The target is a C1q domain-containing protein from Percomorphaceae.

Target sequence: MKSATALLLILCLSGALVQAEMASQSDISAELGALRASVEELRLMENRLAAMAFSVALTEAVGPFRVETTIIYPNIITNIGNAYNAHTGFFTAPISGVYFFRFNVMDSWKDSAMGAALYKNNQRVLLNNAWNHWEDNEHVSNGVVLELSQGDVVHMRLPAWYSVTDFGEHHFNIFSGFLLFPM

Starting minibinder: MSLSPDDRARDALGERLHRQIMRRGQALYRARGRKDLPIPVFEEAFEYVAKESGLSEEELEDIILKARARR

A model of the two together, with the target as the first chain:
Amino acid sequence: MKSATALLLILCLSGALVQAEMASQSDISAELGALRASVEELRLMENRLAAMAFSVALTEAVGPFRVETTIIYPNIITNIGNAYNAHTGFFTAPISGVYFFRFNVMDSWKDSAMGAALYKNNQRVLLNNAWNHWEDNEHVSNGVVLELSQGDVVHMRLPAWYSVTDFGEHHFNIFSGFLLFPM
Amino acid sequence: MSLSPDDRARDALGERLHRQIMRRGQALYRARGRKDLPIPVFEEAFEYVAKESGLSEEELEDIILKARARR
């Protein structure tokens, strides 16, 4: 009587303890799995963010025009992340962060004003300004690091009366940028 | 477009007129102390060369751009 009842109680208690231990282990395993999934998701997001880069080129001469004109680079060399729009000439920052931009201009007309300006939205950030004295292929480059907010636009403009020269696939005039790190 | 000489002669004229504009504008820029960018002096030089050449401003702009496309 007492022995059989005591044994049954011990077995039931032992079963309950095993169930509680298994439930606790299962809860920890589920939390580890969820944490691993979250870490992997963050790692994949980090890799996607690091893949923001473009290089675009002209295929023909631009200008001179009597008005400042947005330069549209039709030849996509690189456009990882698709943030450069070759129809508008706009790079649009897909995330807030620190970005690097570089451009090269070339002109070959004697006695010409050559250059281009980099704009953040409607604010001129940087200008190359040179005079081509000779009938040589003259090159001028510049670059800048910019902190951008998501949706900020970066683009190149040709100042009024300035000109640049290009021919087909030579890529004398290039505009490039990439994300250094998100913020 | 006005009636121009053949393509080579038209392109040579466009190149010459462009150089006249740019050289005149640069001379004005230097004479006026080279403040800011030379945009206003190039506009002034363009208007002068259009008048002297007998081309409309649209014709002058077009002949220069066409000469550019060949280089």

All structures and effects on binding here are computed rather than measured, and reflect how a structure prediction model judges the interface.

What does M22→Y do? M22, on the binder's first helix, rests against the target's W131.

Prediction: affinity is about the same. The tyrosine keeps that contact, reaches target D111 and S112, and hydrogen bonds to H133. Other contacts are lost, including binder E43's salt bridge to target R66, which may cancel the gains.

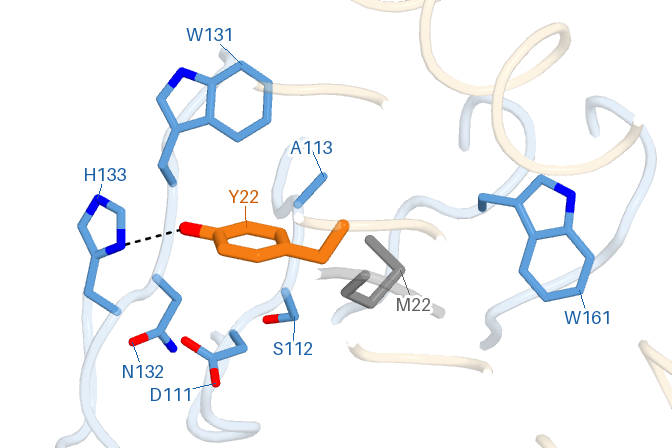
M22→Y, with the old side chain in gray, the new one in orange, and target residues including D111, W131 and H133 in blue. These views use one predicted model apiece and draw its polar contacts as dashes; the discussion ignores those that don't recur across predictions.

What about R23→Y together with I39→A? Binder R23 lies against target D111, while I39, on the second helix, touches target A160 and Y162.

Prediction: affinity holds steady. The tyrosine hydrogen bonds to D111, and the alanine reaches only A160. Both substitutions could be neutral, or one could offset the other.

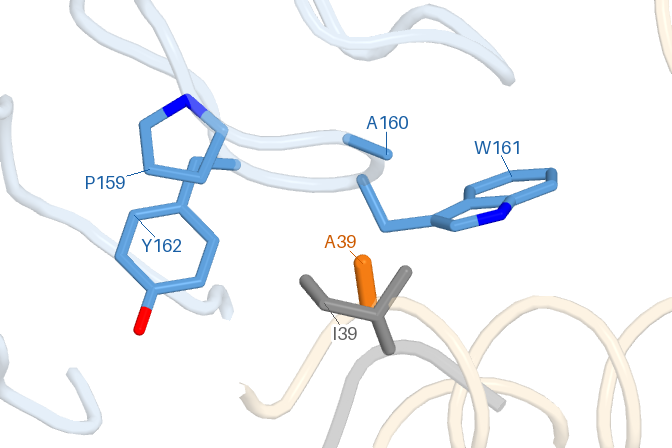
I39→A beside target A160, W161 and Y162.

How does R68→F fare? From the binder's third helix, R68 hydrogen bonds to the target's T165 and the backbone of G63 and V164, forms a salt bridge with D107, and leans on W109.

Prediction: affinity falls, and the mutant cannot be placed reliably on the target. A phenylalanine side chain cannot make those hydrogen bonds, which is a likely reason.

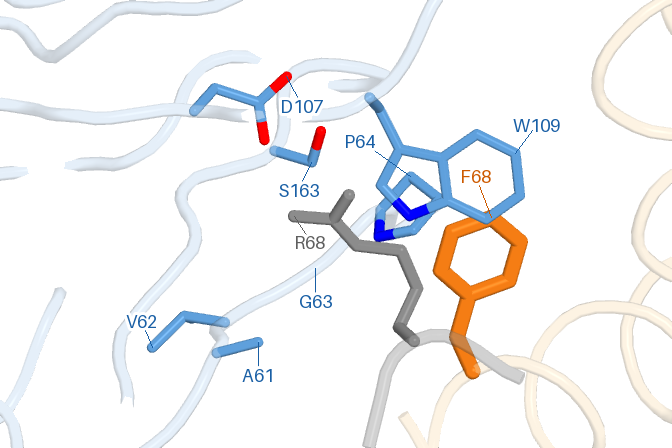
R68→F among target G63, P64, D107 and W109.

What if R19→D is paired with R68→Y? Binder R19 forms a salt bridge with target D111 and sits near the like charge of K110, while R68 holds the polar network just described.

Prediction: the pair lowers affinity and leaves the binding mode uncertain. Tyrosine's hydroxyl may be poorly placed to replace arginine's bonds, and aspartate may repel D111, but the two effects cannot be separated.

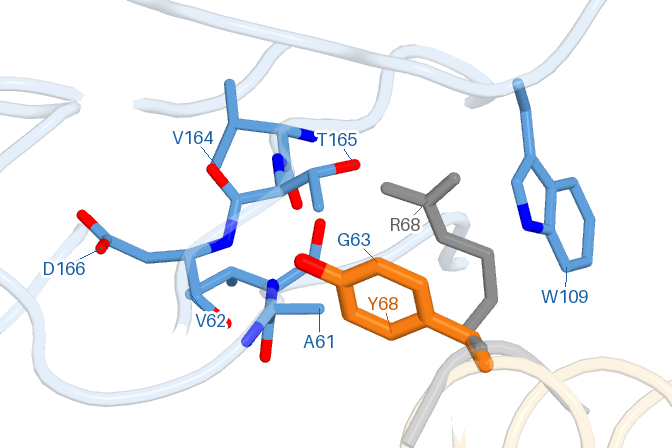
R68→Y laid onto the earlier design's pose, near target G63, W109, V164 and T165.

And R68→M alone? This puts a flexible, uncharged chain where arginine reaches target G63, D107 and T165.

Prediction: affinity drops, with no dependable placement of the binder. Flexibility apparently does not make up for the missing hydrogen bond donors.

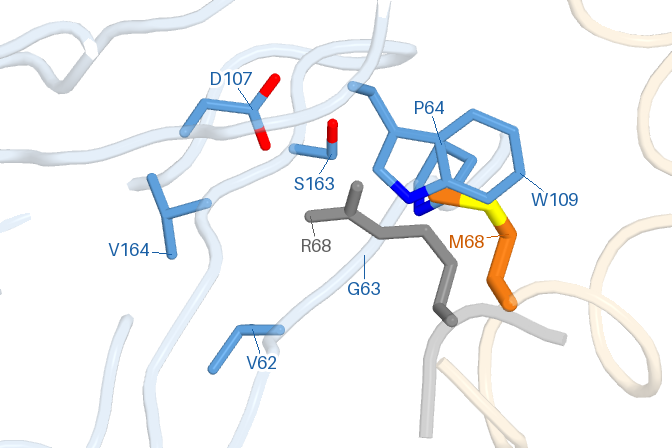
R68→M near target G63, D107, W109 and V164.

What happens with E61→M? Binder E61, on the third helix, lies against the target's R66.

Prediction: affinity rises, and this mutant becomes the working design. Methionine keeps the R66 contact and also reaches target W161, which gains a hydrogen bond from binder E43. With binder E43 and E57 already pairing with R66's charge, a nonpolar chain against the tryptophan is probably worth more than another acid.

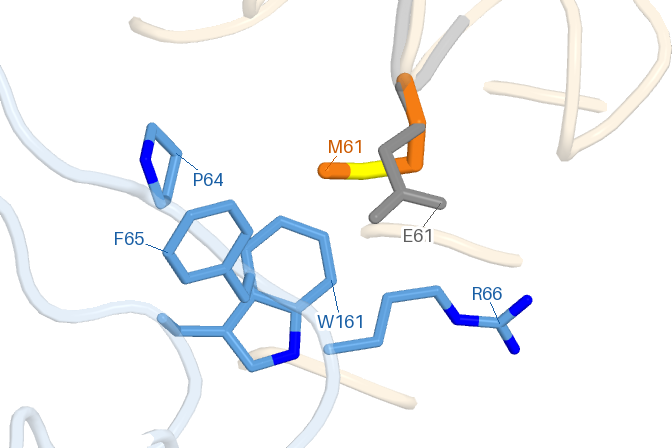
E61→M beside target R66 and W161.

How do E15→F and R68→Y do together? In the working design, binder E15 touches target W109 near the like charge of E135, and R68 retains its hydrogen bonds and salt bridge.

Prediction: affinity falls sharply, and no trustworthy complex emerges. Losing R68's network would fit the earlier mutants, though the phenylalanine may share the blame.

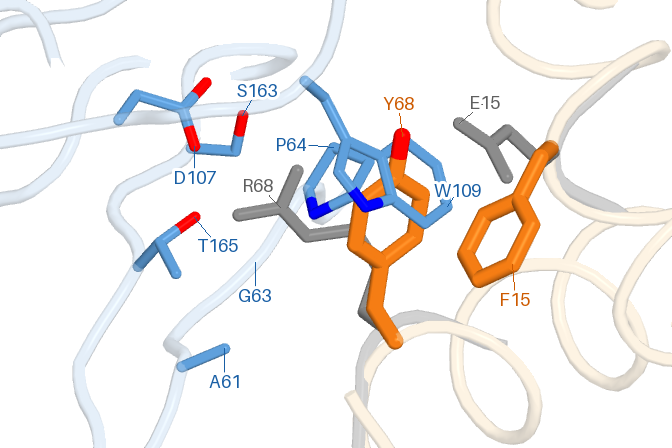
R68→Y and E15→F laid onto the earlier design's pose, with target G63, D107, W109 and T165.

What does A67→L bring? The binder's small A67 sits against target W109.

Prediction: affinity goes down. Leucine touches the same tryptophan and finds no new partner, while binder L65 loses contact with target P64. The extra bulk may nudge the third helix out of place.

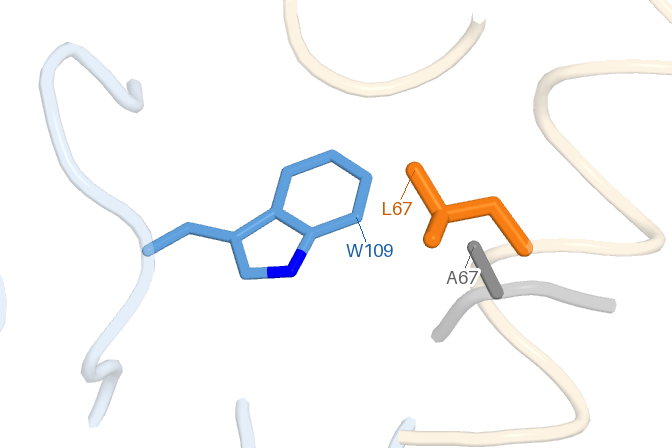
A67→L next to target W109.

What about H18→F? Binder H18, on the first helix, nestles against target W109 and S112.

Prediction: there is a large fall in affinity. The binder's position becomes too uncertain for contacts to explain it, but histidine's smaller size or its polarity may matter beside this target loop.

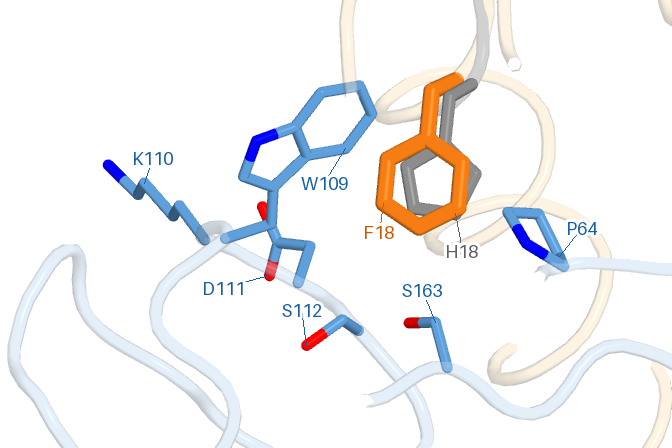
H18→F laid onto the earlier design's pose, near target W109, K110, D111 and S112.

How does the design respond to E43→A? Binder E43, on the second helix, makes a salt bridge with target R66 and a hydrogen bond to W161.

Prediction: affinity falls. Alanine only grazes W161 and can make neither polar interaction, which suggests that the glutamate's carboxylate helps hold this helix on the target.

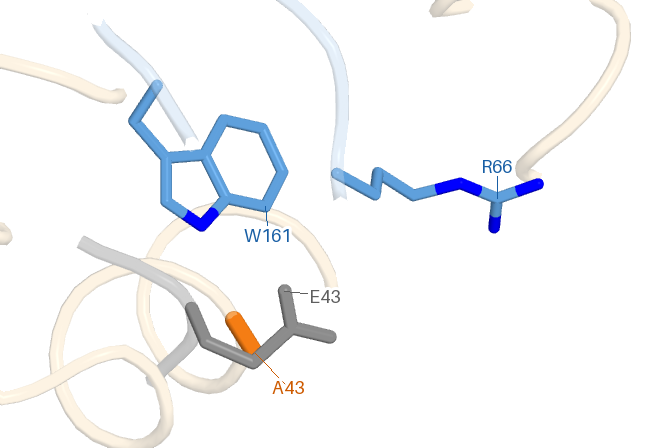
E43→A with target R66 and W161.

What follows from R71→V? The binder's last residue hydrogen bonds to the backbone of target S108, touches W109 and pairs with the charge of E135.

Prediction: affinity hardly moves, so the working design keeps its arginine. Valine rests on target W109 and T165, and that packing may compensate for the lost polar bonds.

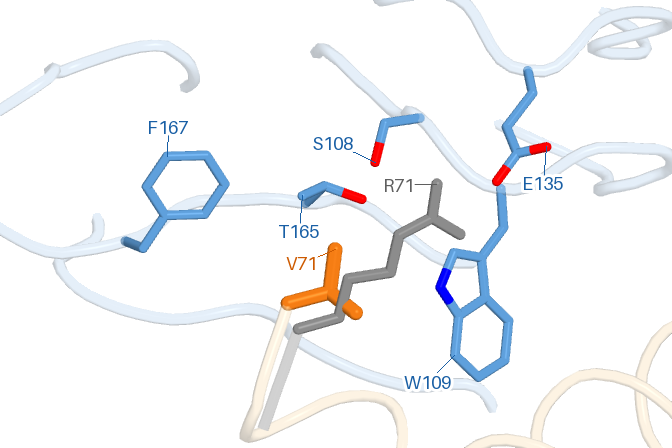
R71→V near target S108, W109, E135 and T165.

What if Y48→E comes with R68→H? Binder Y48, on the second helix, has no lasting contact with the target. R68 bonds to target G63, D107, V164 and T165, and lies against P64 and W109.

Prediction: affinity goes up, and both substitutions join M61 in the working design. Histidine keeps the hydrogen bonds to T165 and the G63 backbone, and tucks against target A61 and W109. The D107 salt bridge is therefore dispensable in this setting. A compact polar ring may suit the site, but neither substitution is tested alone, so neither can claim the gain.

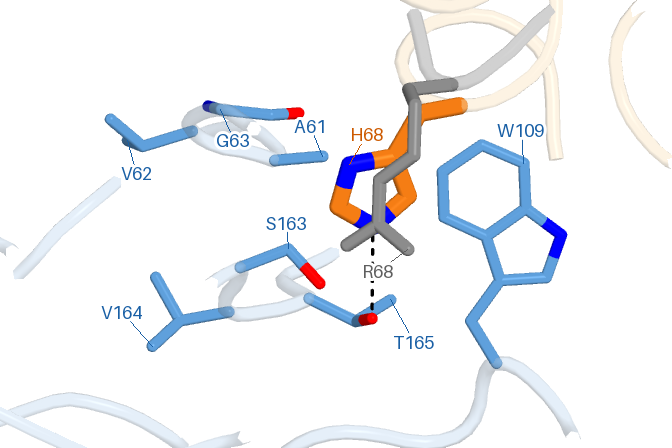
R68→H among target A61, G63, W109 and T165.

How do E15→P and L65→F fare? Binder E15 now hydrogen bonds to target W109, and binder L65 covers target G63, P64 and F65.

Prediction: affinity drops steeply. Proline scarcely reaches W109, and the new phenylalanine touches only target F65. Proline may distort the first helix, and the rigid ring may fit the target loop less well than leucine; either could drive the loss.

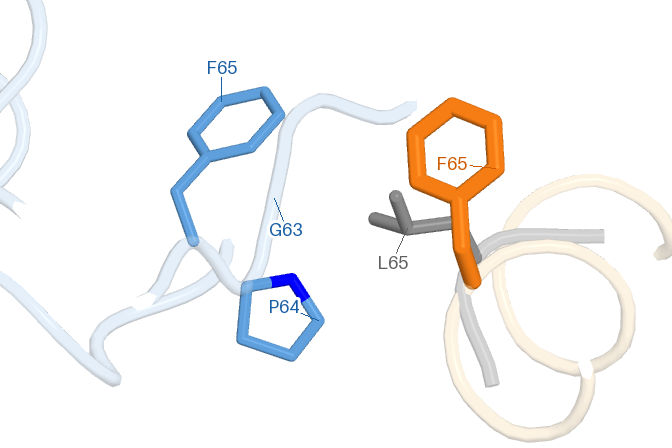
L65→F beside target G63, P64 and F65.

What does V41→E do? V41 sits on the binder's second helix and makes no consistent contact with the target.

Prediction: affinity rises, and E41 is carried into the working design. The glutamate has no steady target partner either. Elsewhere, binder R19 gains a salt bridge to target E135 and binder L37 reaches target P159, while a few other contacts fade. The effect is presumably indirect, and the contacts do not establish its cause.

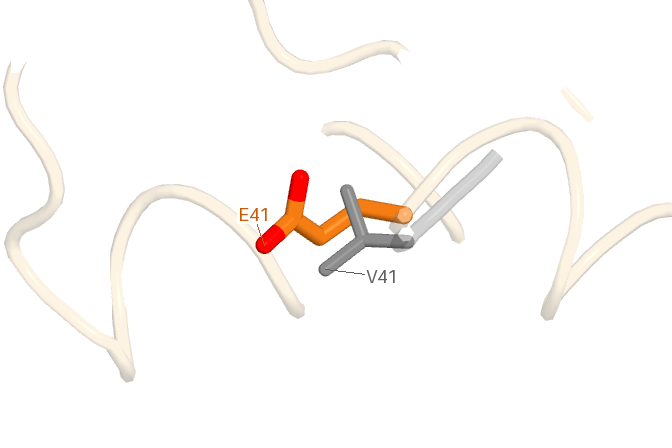
V41→E, with no target residue close enough to be drawn.

What about E47→L? Binder E47, also on the second helix, only brushes target R66.

Prediction: affinity is essentially unchanged. Leucine makes equally little contact with R66, so this position seems too peripheral for the swap to matter.

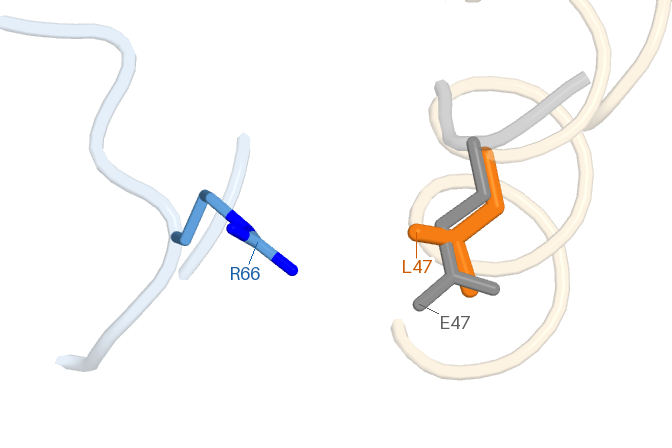
E47→L near target R66.

What is the effect of I39→G? In the working design, binder I39 leans on target A160.

Prediction: affinity stays level. Glycine just skims target A160 and W161, while binder P38 picks up target Y162. As the earlier alanine mutant hints, isoleucine's bulk appears to add little.

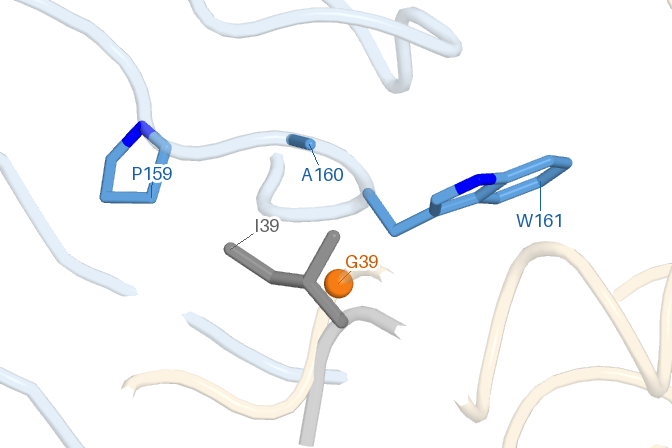
I39→G beside target P159, A160 and W161.

And I39→G combined with P40→E? Binder I39 touches target A160, whereas its neighbour P40 has no regular target partner.

Prediction: there is no appreciable change in affinity, and the working design stands. Glycine again makes only glancing contact, and the glutamate does not engage the target. This end of the second helix seems tolerant of change.

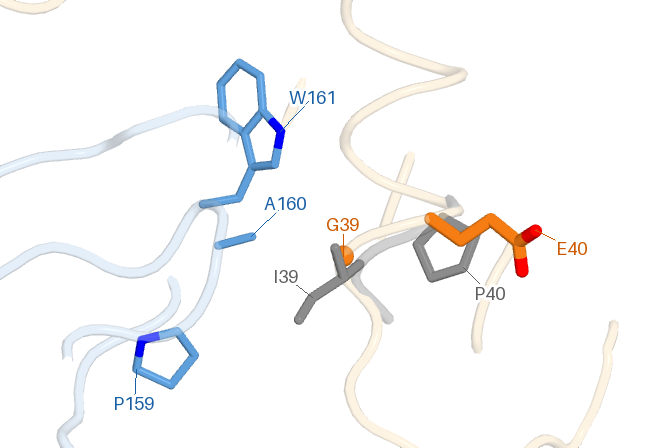
I39→G and P40→E with target P159, A160 and W161.

The best design of the series carries V41→E, Y48→E, E61→M and R68→H. Its predicted affinity is far above that of the starting minibinder, and its interface is modelled with confidence.

Final sequence: MSLSPDDRARDALGERLHRQIMRRGQALYRARGRKDLPIPEFEEAFEEVAKESGLSEEELMDIILKAHARR

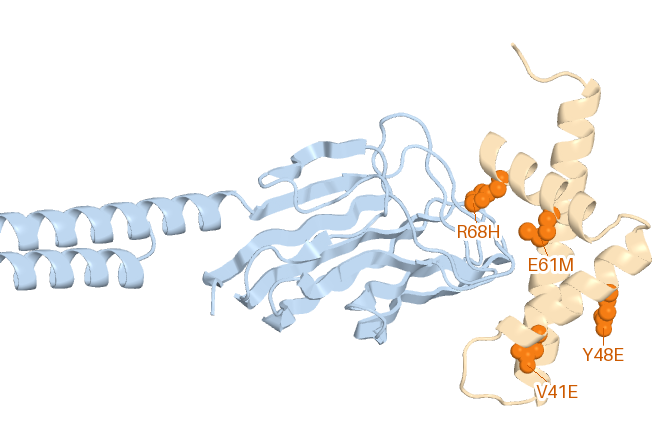
The whole final complex, with the target in pale blue, the binder in pale orange, and side chains that differ from the start as orange spheres.

The predictions favor a binder that meets this target's loops with well-placed hydrogen bonds and snug packing. At binder position 68, that means histidine or arginine, able to bond to target T165 and the G63 backbone. Around target R66 and W161, they favor glutamate at binder position 43 and nonpolar methionine at 61. Beside target W109, they favor histidine at 18 and a small alanine at 67. Binder F42, F46, I64 and L65 supply further hydrophobic packing in the model, though none is varied alone. Away from the interface, glutamate is favored at 41, and at 48 in company with H68.

Binder positions 22, 23, 39, 40, 47 and 71 tolerate the substitutions tried, without benefit. The predictions argue against phenylalanine or methionine at 68, and against both pairings that put tyrosine there. They also disfavor phenylalanine at 18, leucine at 67, alanine at 43, and proline at 15 combined with phenylalanine at 65.